# Mutating a nanobody against a sigma 54 modulation protein

An arginine in a loop, flanked in sequence by a glutamate and a valine, marked the site examined here on the sigma 54 modulation protein / S30EA ribosomal protein of Tepidiphilus. The sequence used may be a single domain of that protein.

Target sequence: MKLELVCEGQTCHEIDKEELANRFSGAIRRFRDRVTWARVKLVDVRDETGAWAKRCVVQMRLRQRPQVVFAVTERVAQLAVERAVKRVQRVLERRFARPQTMPLPA

Starting nanobody (VHH) sequence: EVQLVESGGGLVQPGGSLTLSCAASGFTFSDSVMAWYRQAPGKKRELVAYILPSGFIKYMDSVKGRFTISRDNAKNSVYLQMNSLRAEDTAVYYCAKLGSRGTDNPAASRDYWGQGTLVTVSS

Predicted complex (target, then binder):
């Protein structure tokens, strides 16, 4: 499994890339053999009011499943990361920790 | 109504200390991201420090080791302890409640600002 970290703009000065990599690698660890590639991108963005915000974009390529792409936008980078890590965990649990989904009776 | 009232600004000599306080009301303080910003004359407002509900704290590099942000959820207050003050710390300091985009509540998604308190560090 390969994890790429990209940051752009002033967000690069607010984050510790090694810590970020450790957080996302930890979230993927149980499913390391099922995730072939992952990319996490942190960027500065303008919201609809013109104020600066931080956007964490996550992309994961999965074995034998459609890829997962999502973004979390928050006022500060740490909150965007914390929420993105939680969503990675939740998405991977839904995809792989339940090896069988039984239909409900009608 | 969200209200943020800063206090504790003033005139101080280089190397001195000040404690800024921000009294908050009108929202669930313990669930909120609180921050201090500052604006020096002729410059844009900049983030100084923030503190998450989780207790995570971040400082801008130029204030690390000199400034300490803290919160007291029982008093609905956030503080900025400023030590080893320098002339470049001269600014109006603003308390902020930062909005969160992970909610459908419009009041929770909005940033709120105090009126500011002036800190002058004279050489």
């Amino acid at each position: 499994m390969k994890l790429e970290l990209v940051c752009e703009g002033q967000t690069c000065h607010e984050i510790d890339k090694e810590e970020l990599a450790n957080r996302f690698s930890g979230a993927i660890r149980r499913f390391r053999d099922r995730v072939t590639w992952a990319r996490v991108k942190l960027v500065d963005v303008r919201d609809e009011t013109g104020a600066w915000a931080k956007r964490c974009v996550v992309q994961m390529r999965l074995r034998q499943r459609p890829q997962v792409v999502f973004a979390v936008t928050e006022r500060v980078a740490q909150l965007a990361v914390e929420r993105a890590v939680k969503r990675v965990q939740r998405v991977l649990e839904r995809r792989f920790a339940r090896p069988q989904t039984m239909p409900l009776p009608a | 109504e969200v209200q943020l009232v800063e206090s504790g600004g003033g005139l101080v000599q280089p190397g001195g200390s000040l404690t800024l306080s921000c009294a908050a009301s009108g929202f669930t303080f313990s669930d909120s991201v609180m921050a201090w910003y500052r604006q020096a004359p002729g410059k844009k407002r900049e983030l100084v420090a923030y503190i998450l509900p989780s207790g995570f704290i971040k400082y801008m590099d130029s204030v690390k080791g000199r400034f300490t942000i803290s919160r007291d959820n029982a008093k609905n207050s956030v503080y900025l302890q400023m030590n080893s003050l320098r002339a470049e710390d001269t600014a109006v300091y603003y308390c902020a409640k930062l909005g969160s985009r992970g909610t459908d509540n419009p009041a929770a998604s909005r940033d709120y600002w105090g009126q500011g308190t002036l800190v002058t560090v004279s050489s």

Every structure and every effect on binding came from computation, not measurement. Residues were numbered sequentially along each chain, without an antibody scheme. Each step mutated the best nanobody so far, called the baseline, and was compared with it. The starting design had no reliably modelled position on the target.

## Step 1: Arg101 to Gly and Gly102 to Asp

Changing Arg101 to Gly and Gly102 to Asp in CDR3 left predicted affinity about the same. Gly101 made a backbone hydrogen bond to target Glu74, and Asp102 lay against target Arg83. These contacts brought no clear benefit, and the starting design remained the baseline.

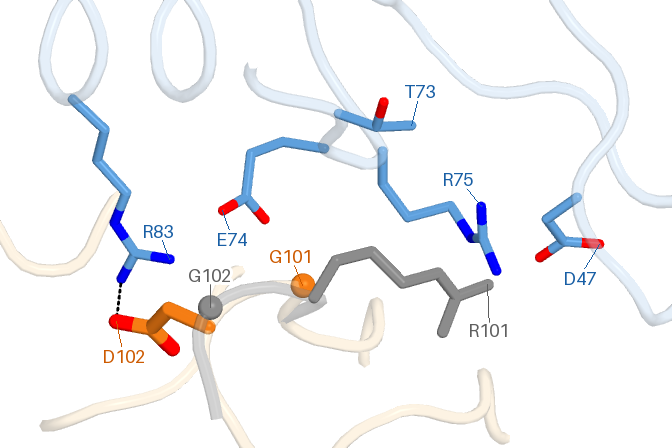
Arg101 to Gly and Gly102 to Asp near target Glu74, Arg75 and Arg83, with old side chains in gray, new ones in orange and target residues in blue. Only one of the repeated predictions is pictured each time, with dashes for its possible hydrogen bonds; the discussion ignores those that don't recur across predictions.

## Step 2: Arg101 to Leu and Ser109 to Arg

With Arg101 to Leu and Ser109 to Arg, both in CDR3, predicted affinity was far higher. The nanobody now took a defined position. Leu101 packed against target Thr73, Glu74 and Arg75 and made a backbone hydrogen bond to Glu74. Arg109 formed a salt bridge with target Glu48 and a backbone hydrogen bond to Arg75.

Even charged side chains have nonpolar stems, which probably gave leucine a surface to cover. The mutations came together, so neither could take sole credit. Both entered the baseline.

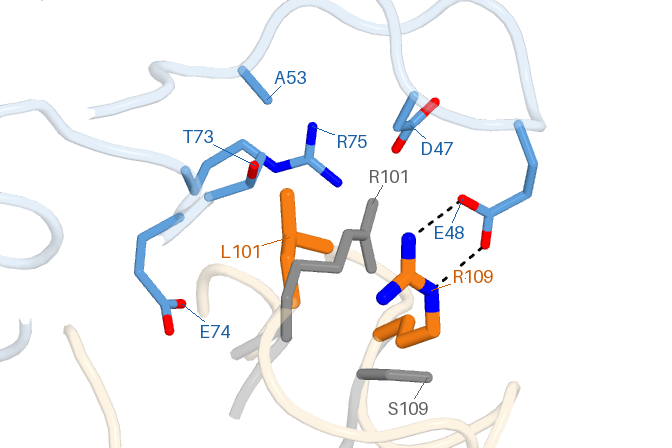
Arg101 to Leu and Ser109 to Arg, with target Glu48, Thr73, Glu74 and Arg75.

## Step 3: Phe56 to Thr and Leu101 to Asn

Pairing Phe56 to Thr with Leu101 to Asn lowered predicted affinity. In CDR2, Thr56 rested on target Gln78 as phenylalanine had. Asn101 kept the contacts with target Thr73 and Glu74 but exchanged packing on Arg75 for a hydrogen bond, and the binder's Asp111 also stopped packing there. Poorer coverage of Arg75 was a plausible cause, though Thr56 may have contributed. Neither mutation was kept.

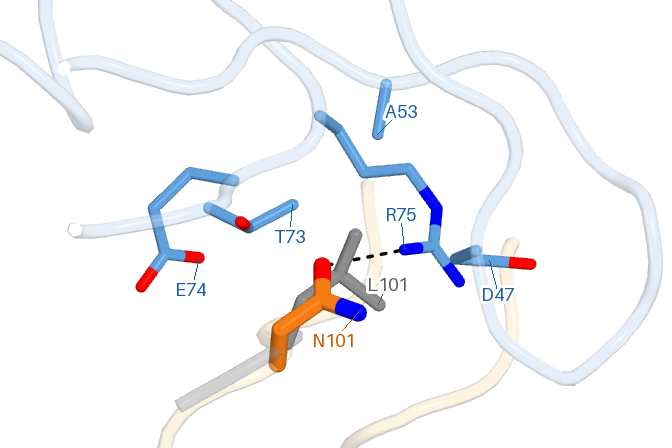
Leu101 to Asn beside target Thr73, Glu74 and Arg75.

## Step 4: Leu101 to Tyr

Leu101 to Tyr gave lower predicted affinity. Tyrosine retained leucine's contacts, reached target Asp47 and Ala53, and hydrogen bonded to Asp47 and Arg75. The contacts alone therefore did not explain the loss. Fitting a larger ring and stripping water from its hydroxyl may have cost more than the new interactions returned. Leucine stayed.

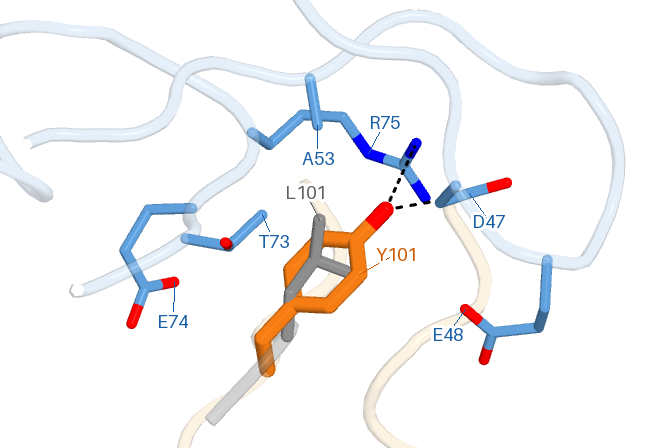
Leu101 to Tyr among target Asp47, Ala53, Thr73, Glu74 and Arg75.

## Step 5: Tyr50 to Ile

Predicted affinity fell with Tyr50 to Ile in CDR2. The tyrosine had lain against target Val76 and Gln78, whereas isoleucine only grazed Val76. Elsewhere, the binder's Leu98 and Asp111 lost their packing on target Arg75. New contacts, from binder Val33 to target Leu79 and from binder Ser100 and Gly102 to target Glu74, did not compensate. The shorter, branched side chain apparently lacked the ring's reach, and Tyr50 was retained.

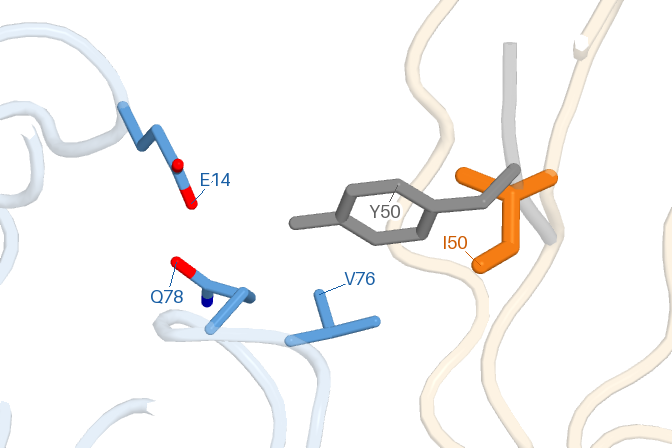
Tyr50 to Ile, with target Glu14, Val76 and Gln78.

## Step 6: Arg110 to Tyr

Mutating Arg110 to Tyr in CDR3 reduced predicted affinity. The arginine had made no lasting contact with the target, and tyrosine merely brushed target Glu48 and Thr49, so direct contacts offered little explanation. The positive charge may have helped near an acidic surface, or arginine may have supported the loop's shape. The baseline was unchanged.

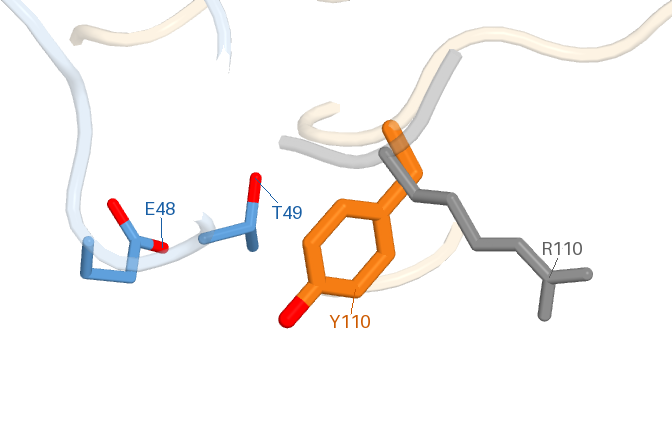
Arg110 to Tyr near target Glu48 and Thr49.

## Step 7: Ser100 to Tyr and Leu101 to Glu

Together, Ser100 to Tyr and Leu101 to Glu made predicted affinity far lower. Ser100 had lightly touched target Glu74 and Arg83, while Leu101 had covered target Thr73 through Arg75. The mutant could no longer be placed reliably. Glutamate may have been repelled by target Glu74 and Asp47, or tyrosine may have crowded the interface. Both mutations were discarded.

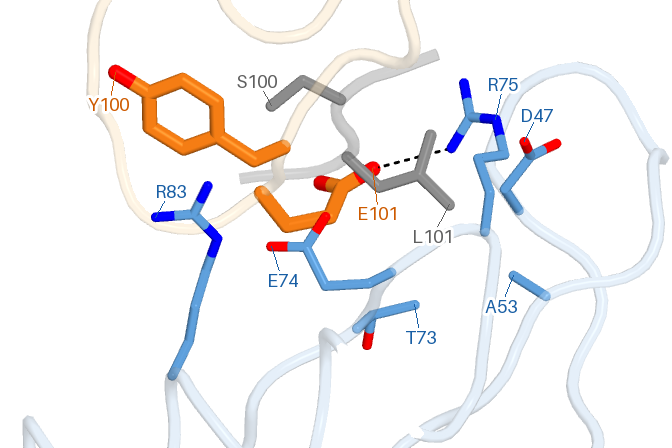
Ser100 to Tyr and Leu101 to Glu, with target Asp47, Glu74, Arg75 and Arg83.

## Step 8: Phe56 to Ala and Gly99 to Ala

The combination of Phe56 to Ala and Gly99 to Ala raised predicted affinity. Phe56 had packed against target Gln78, but Ala56 only skimmed Gln78 and Glu82. In CDR3, Ala99 stayed at the fringe of target Glu74 and Arg75, as glycine had, while the binder's Gly102 gained a backbone hydrogen bond to Glu74.

Alanine restricts the backbone more than glycine and may have steadied CDR3, although removing the ring at position 56 could also have helped. Both mutations were carried forward.

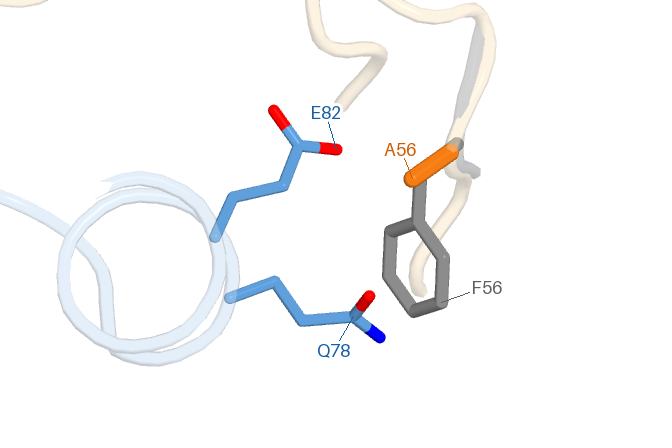
Phe56 to Ala beside target Gln78 and Glu82.

## Step 9: Ala99 to Val

Ala99 to Val took predicted affinity below that of the new baseline. Valine packed against target Arg75, which alanine had hardly reached, but the binder's Leu101 lost its own packing there. The branched side chain seemed to gain its contact at the expense of a more useful one. Ala99 remained.

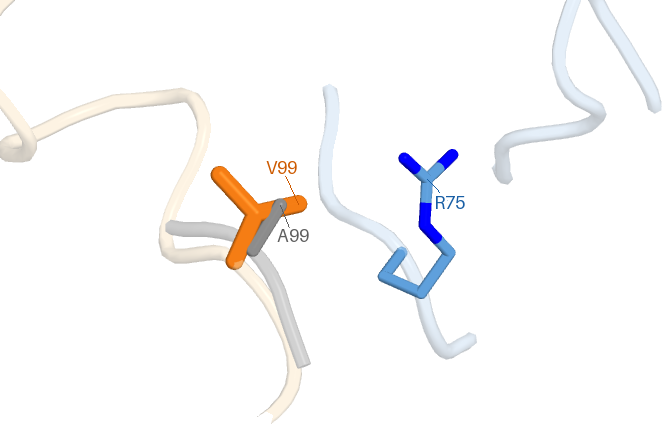
Ala99 to Val next to target Arg75.

## Step 10: Ala99 to Pro and Leu101 to Arg

Predicted affinity dropped steeply with Ala99 to Pro and Leu101 to Arg. Where leucine had lain along target Thr73, Glu74 and Arg75, with alanine nearby, no dependable arrangement remained. The starting design, also poorly placed, had likewise carried Arg101, which suggested that a long positive side chain fitted badly beside target Arg75. Proline might also have distorted the loop. Neither mutation was adopted.

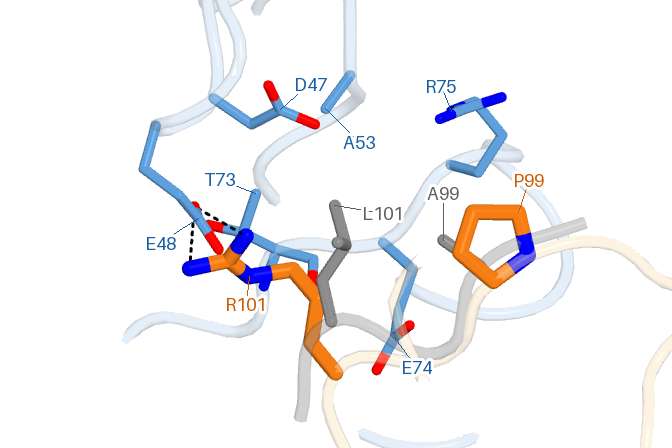
Ala99 to Pro and Leu101 to Arg, with target Thr73, Glu74 and Arg75.

## Step 11: Leu101 to Gly

On its own, Leu101 to Gly gave far lower predicted affinity. The backbone hydrogen bond to target Glu74 survived, but the packing on Thr73, Glu74 and Arg75 vanished. The binder's Gly102 also lost its bond to target Glu74, and Arg109 its salt bridge with target Glu48. Leucine thus appeared to help position other parts of CDR3, and it was kept.

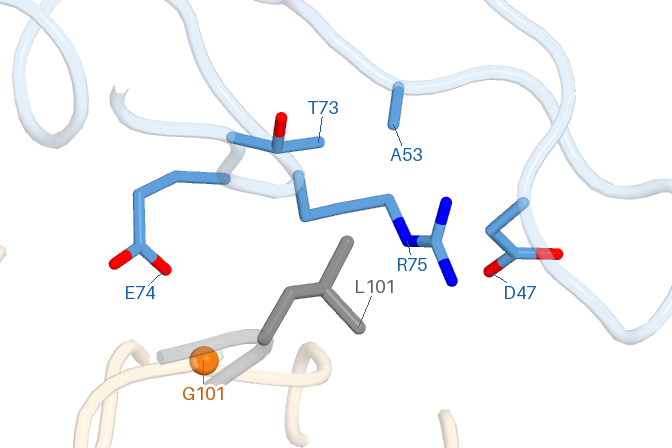
Leu101 to Gly beside target Thr73, Glu74 and Arg75.

## Step 12: Lys58 to Tyr

Predicted affinity was higher after Lys58 to Tyr in CDR2. Lysine had packed against target Glu14 and hydrogen bonded to its backbone. Tyrosine gave up that bond but kept the packing, and the binder's Tyr50 now lay against Glu14 too. Two rings around the glutamate were perhaps worth more than a flexible lysine, despite its complementary charge. Tyr58 joined the baseline.

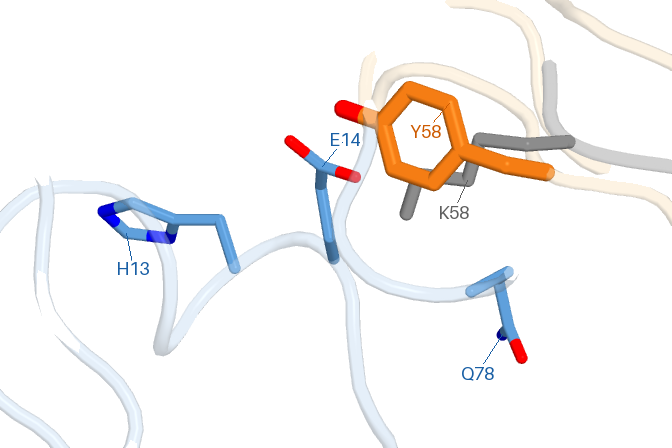
Lys58 to Tyr, with target His13, Glu14 and Gln78.

## Step 13: Ser54 to Thr and Ala99 to Pro

Introducing Ser54 to Thr alongside Ala99 to Pro lowered predicted affinity. In CDR2, Thr54 preserved serine's hydrogen bond to target Glu82 and added packing. Pro99 pressed against target Arg75, and binder Ile57 gained a backbone hydrogen bond to target Gln78. However, the binder's Asp111 lost both its packing and its salt bridge with Arg75. That loss may have outweighed the gains, though it could not be assigned to either mutation. Both were dropped.

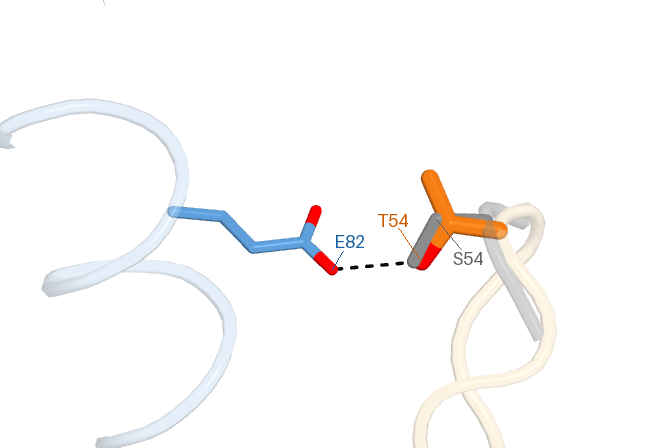
Ser54 to Thr next to target Glu82.

## Step 14: Leu98 to Trp and Ala99 to Trp

Far lower predicted affinity followed Leu98 to Trp and Ala99 to Trp in CDR3. Trp98 kept leucine's contact with target Arg75 and added Val76, while Trp99 packed against target Ala53, Glu74 and Arg75. The whole nanobody shifted, gaining hydrogen bonds from its Asp31 and Ser100 to target Arg83 and Glu74, respectively.

Meanwhile, the binder's Tyr50 lost its packing on target Glu14 and its hydrogen bonds to Glu14 and the Gln78 backbone. Added bulk in one loop had probably levered another out of place. The baseline stood.

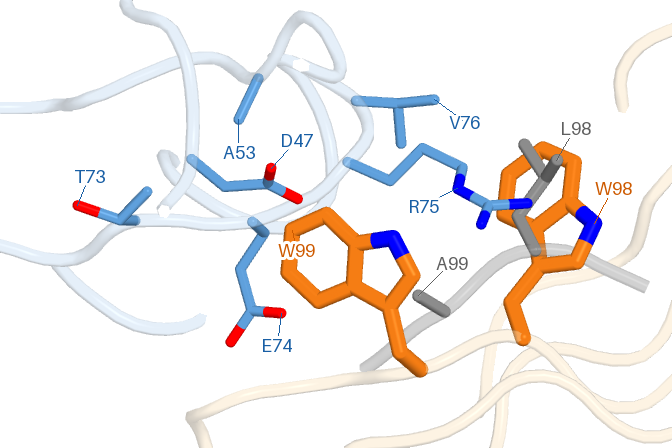
Leu98 to Trp and Ala99 to Trp among target Ala53, Glu74, Arg75 and Val76.

## Step 15: Tyr50 to His

With Tyr50 to His, predicted affinity was lower. Histidine still packed against target Val76 and Gln78, but lost the contacts with Glu14 and the hydrogen bond to the Gln78 backbone. Like isoleucine, it seemed too short to stand in for tyrosine, which was retained.

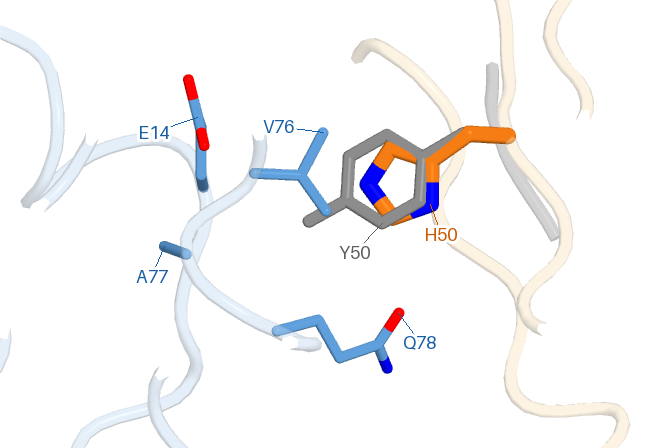
Tyr50 to His, with target Glu14, Val76 and Gln78.

## Step 16: Tyr58 to Asp

Tyr58 to Asp sharply lowered predicted affinity. A ring resting on target Glu14 was replaced by a negative charge close to that glutamate. The binder's Tyr50 also lost its hold on Glu14 and its bond to the backbone of target Gln78. Repulsion probably disturbed this whole patch, and Tyr58 stayed.

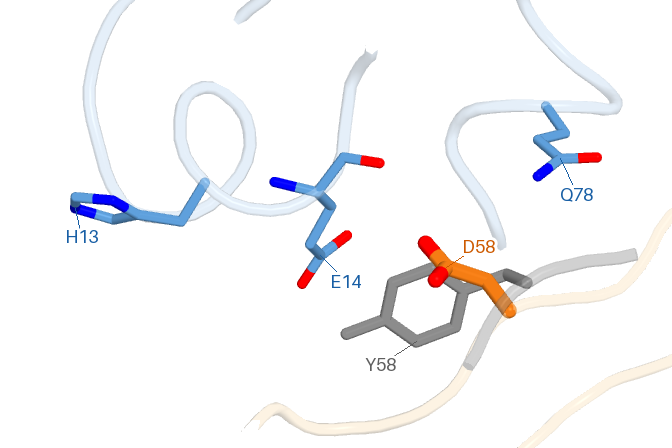
Tyr58 to Asp near target His13, Glu14 and Gln78.

## Step 17: Leu101 to Gly

Repeated on the baseline containing Tyr58, Leu101 to Gly lowered predicted affinity, though less severely than in step 11. Glycine made backbone hydrogen bonds to target Glu74 and Arg83 but supplied none of leucine's packing. The binder's Ser100, Gly102 and Arg109 lost their respective bonds to target Arg83, Glu74 and Glu48, again suggesting that leucine supported the surrounding loop. The mutation was not kept.

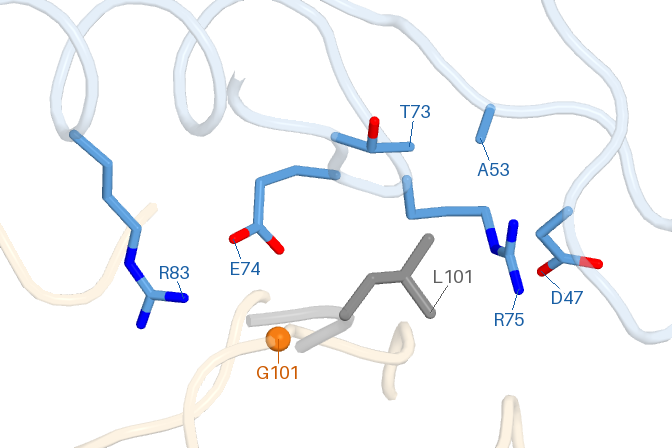
Leu101 to Gly, with target Thr73, Glu74, Arg75 and Arg83.

## The final design

The best design was the baseline from step 12, combining Phe56 to Ala, Lys58 to Tyr, Gly99 to Ala, Arg101 to Leu and Ser109 to Arg. Its predicted affinity was far higher than that of the start, and its interface was modelled with confidence.

Final sequence: EVQLVESGGGLVQPGGSLTLSCAASGFTFSDSVMAWYRQAPGKKRELVAYILPSGAIYYMDSVKGRFTISRDNAKNSVYLQMNSLRAEDTAVYYCAKLASLGTDNPAARRDYWGQGTLVTVSS

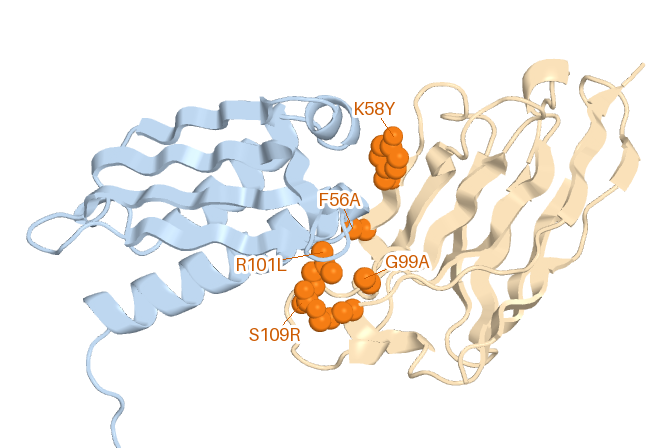
The whole final complex, with the target in pale blue, the binder in pale orange and side chains that differ from the start as orange spheres.

## What the target favored in a binder

The predictions favored a CDR3 gathered around target Arg75. The binder's Leu98 and Leu101 packed against it, and Asp111 paired with its charge. At position 101, a medium-sized nonpolar side chain did best, outperforming both glycine and tyrosine in single mutations. Nearby, the backbone at binder positions 101 and 102 bonded to target Glu74, Ser100 bonded to target Arg83, and Arg109 supplied a positive partner for target Glu48.

In CDR2, they favored tyrosines at positions 50 and 58 against target Glu14, with Tyr50 also spanning target Val76 and Gln78. The binder's Leu52, never varied, covered target Gln78 and Leu79, and the small polar Ser54 bonded to target Glu82. Alanines at binder positions 56 and 99 were favored as a pair.

The predictions argued against a negative charge at binder position 58, shorter side chains at 50, anything larger than alanine at 99, and exchanging Arg110 for tyrosine. Designs with a charged residue at 101 also fared poorly, although that change was never isolated. Extra contacts repeatedly failed to raise predicted affinity when they displaced existing ones around target Arg75 or Glu14.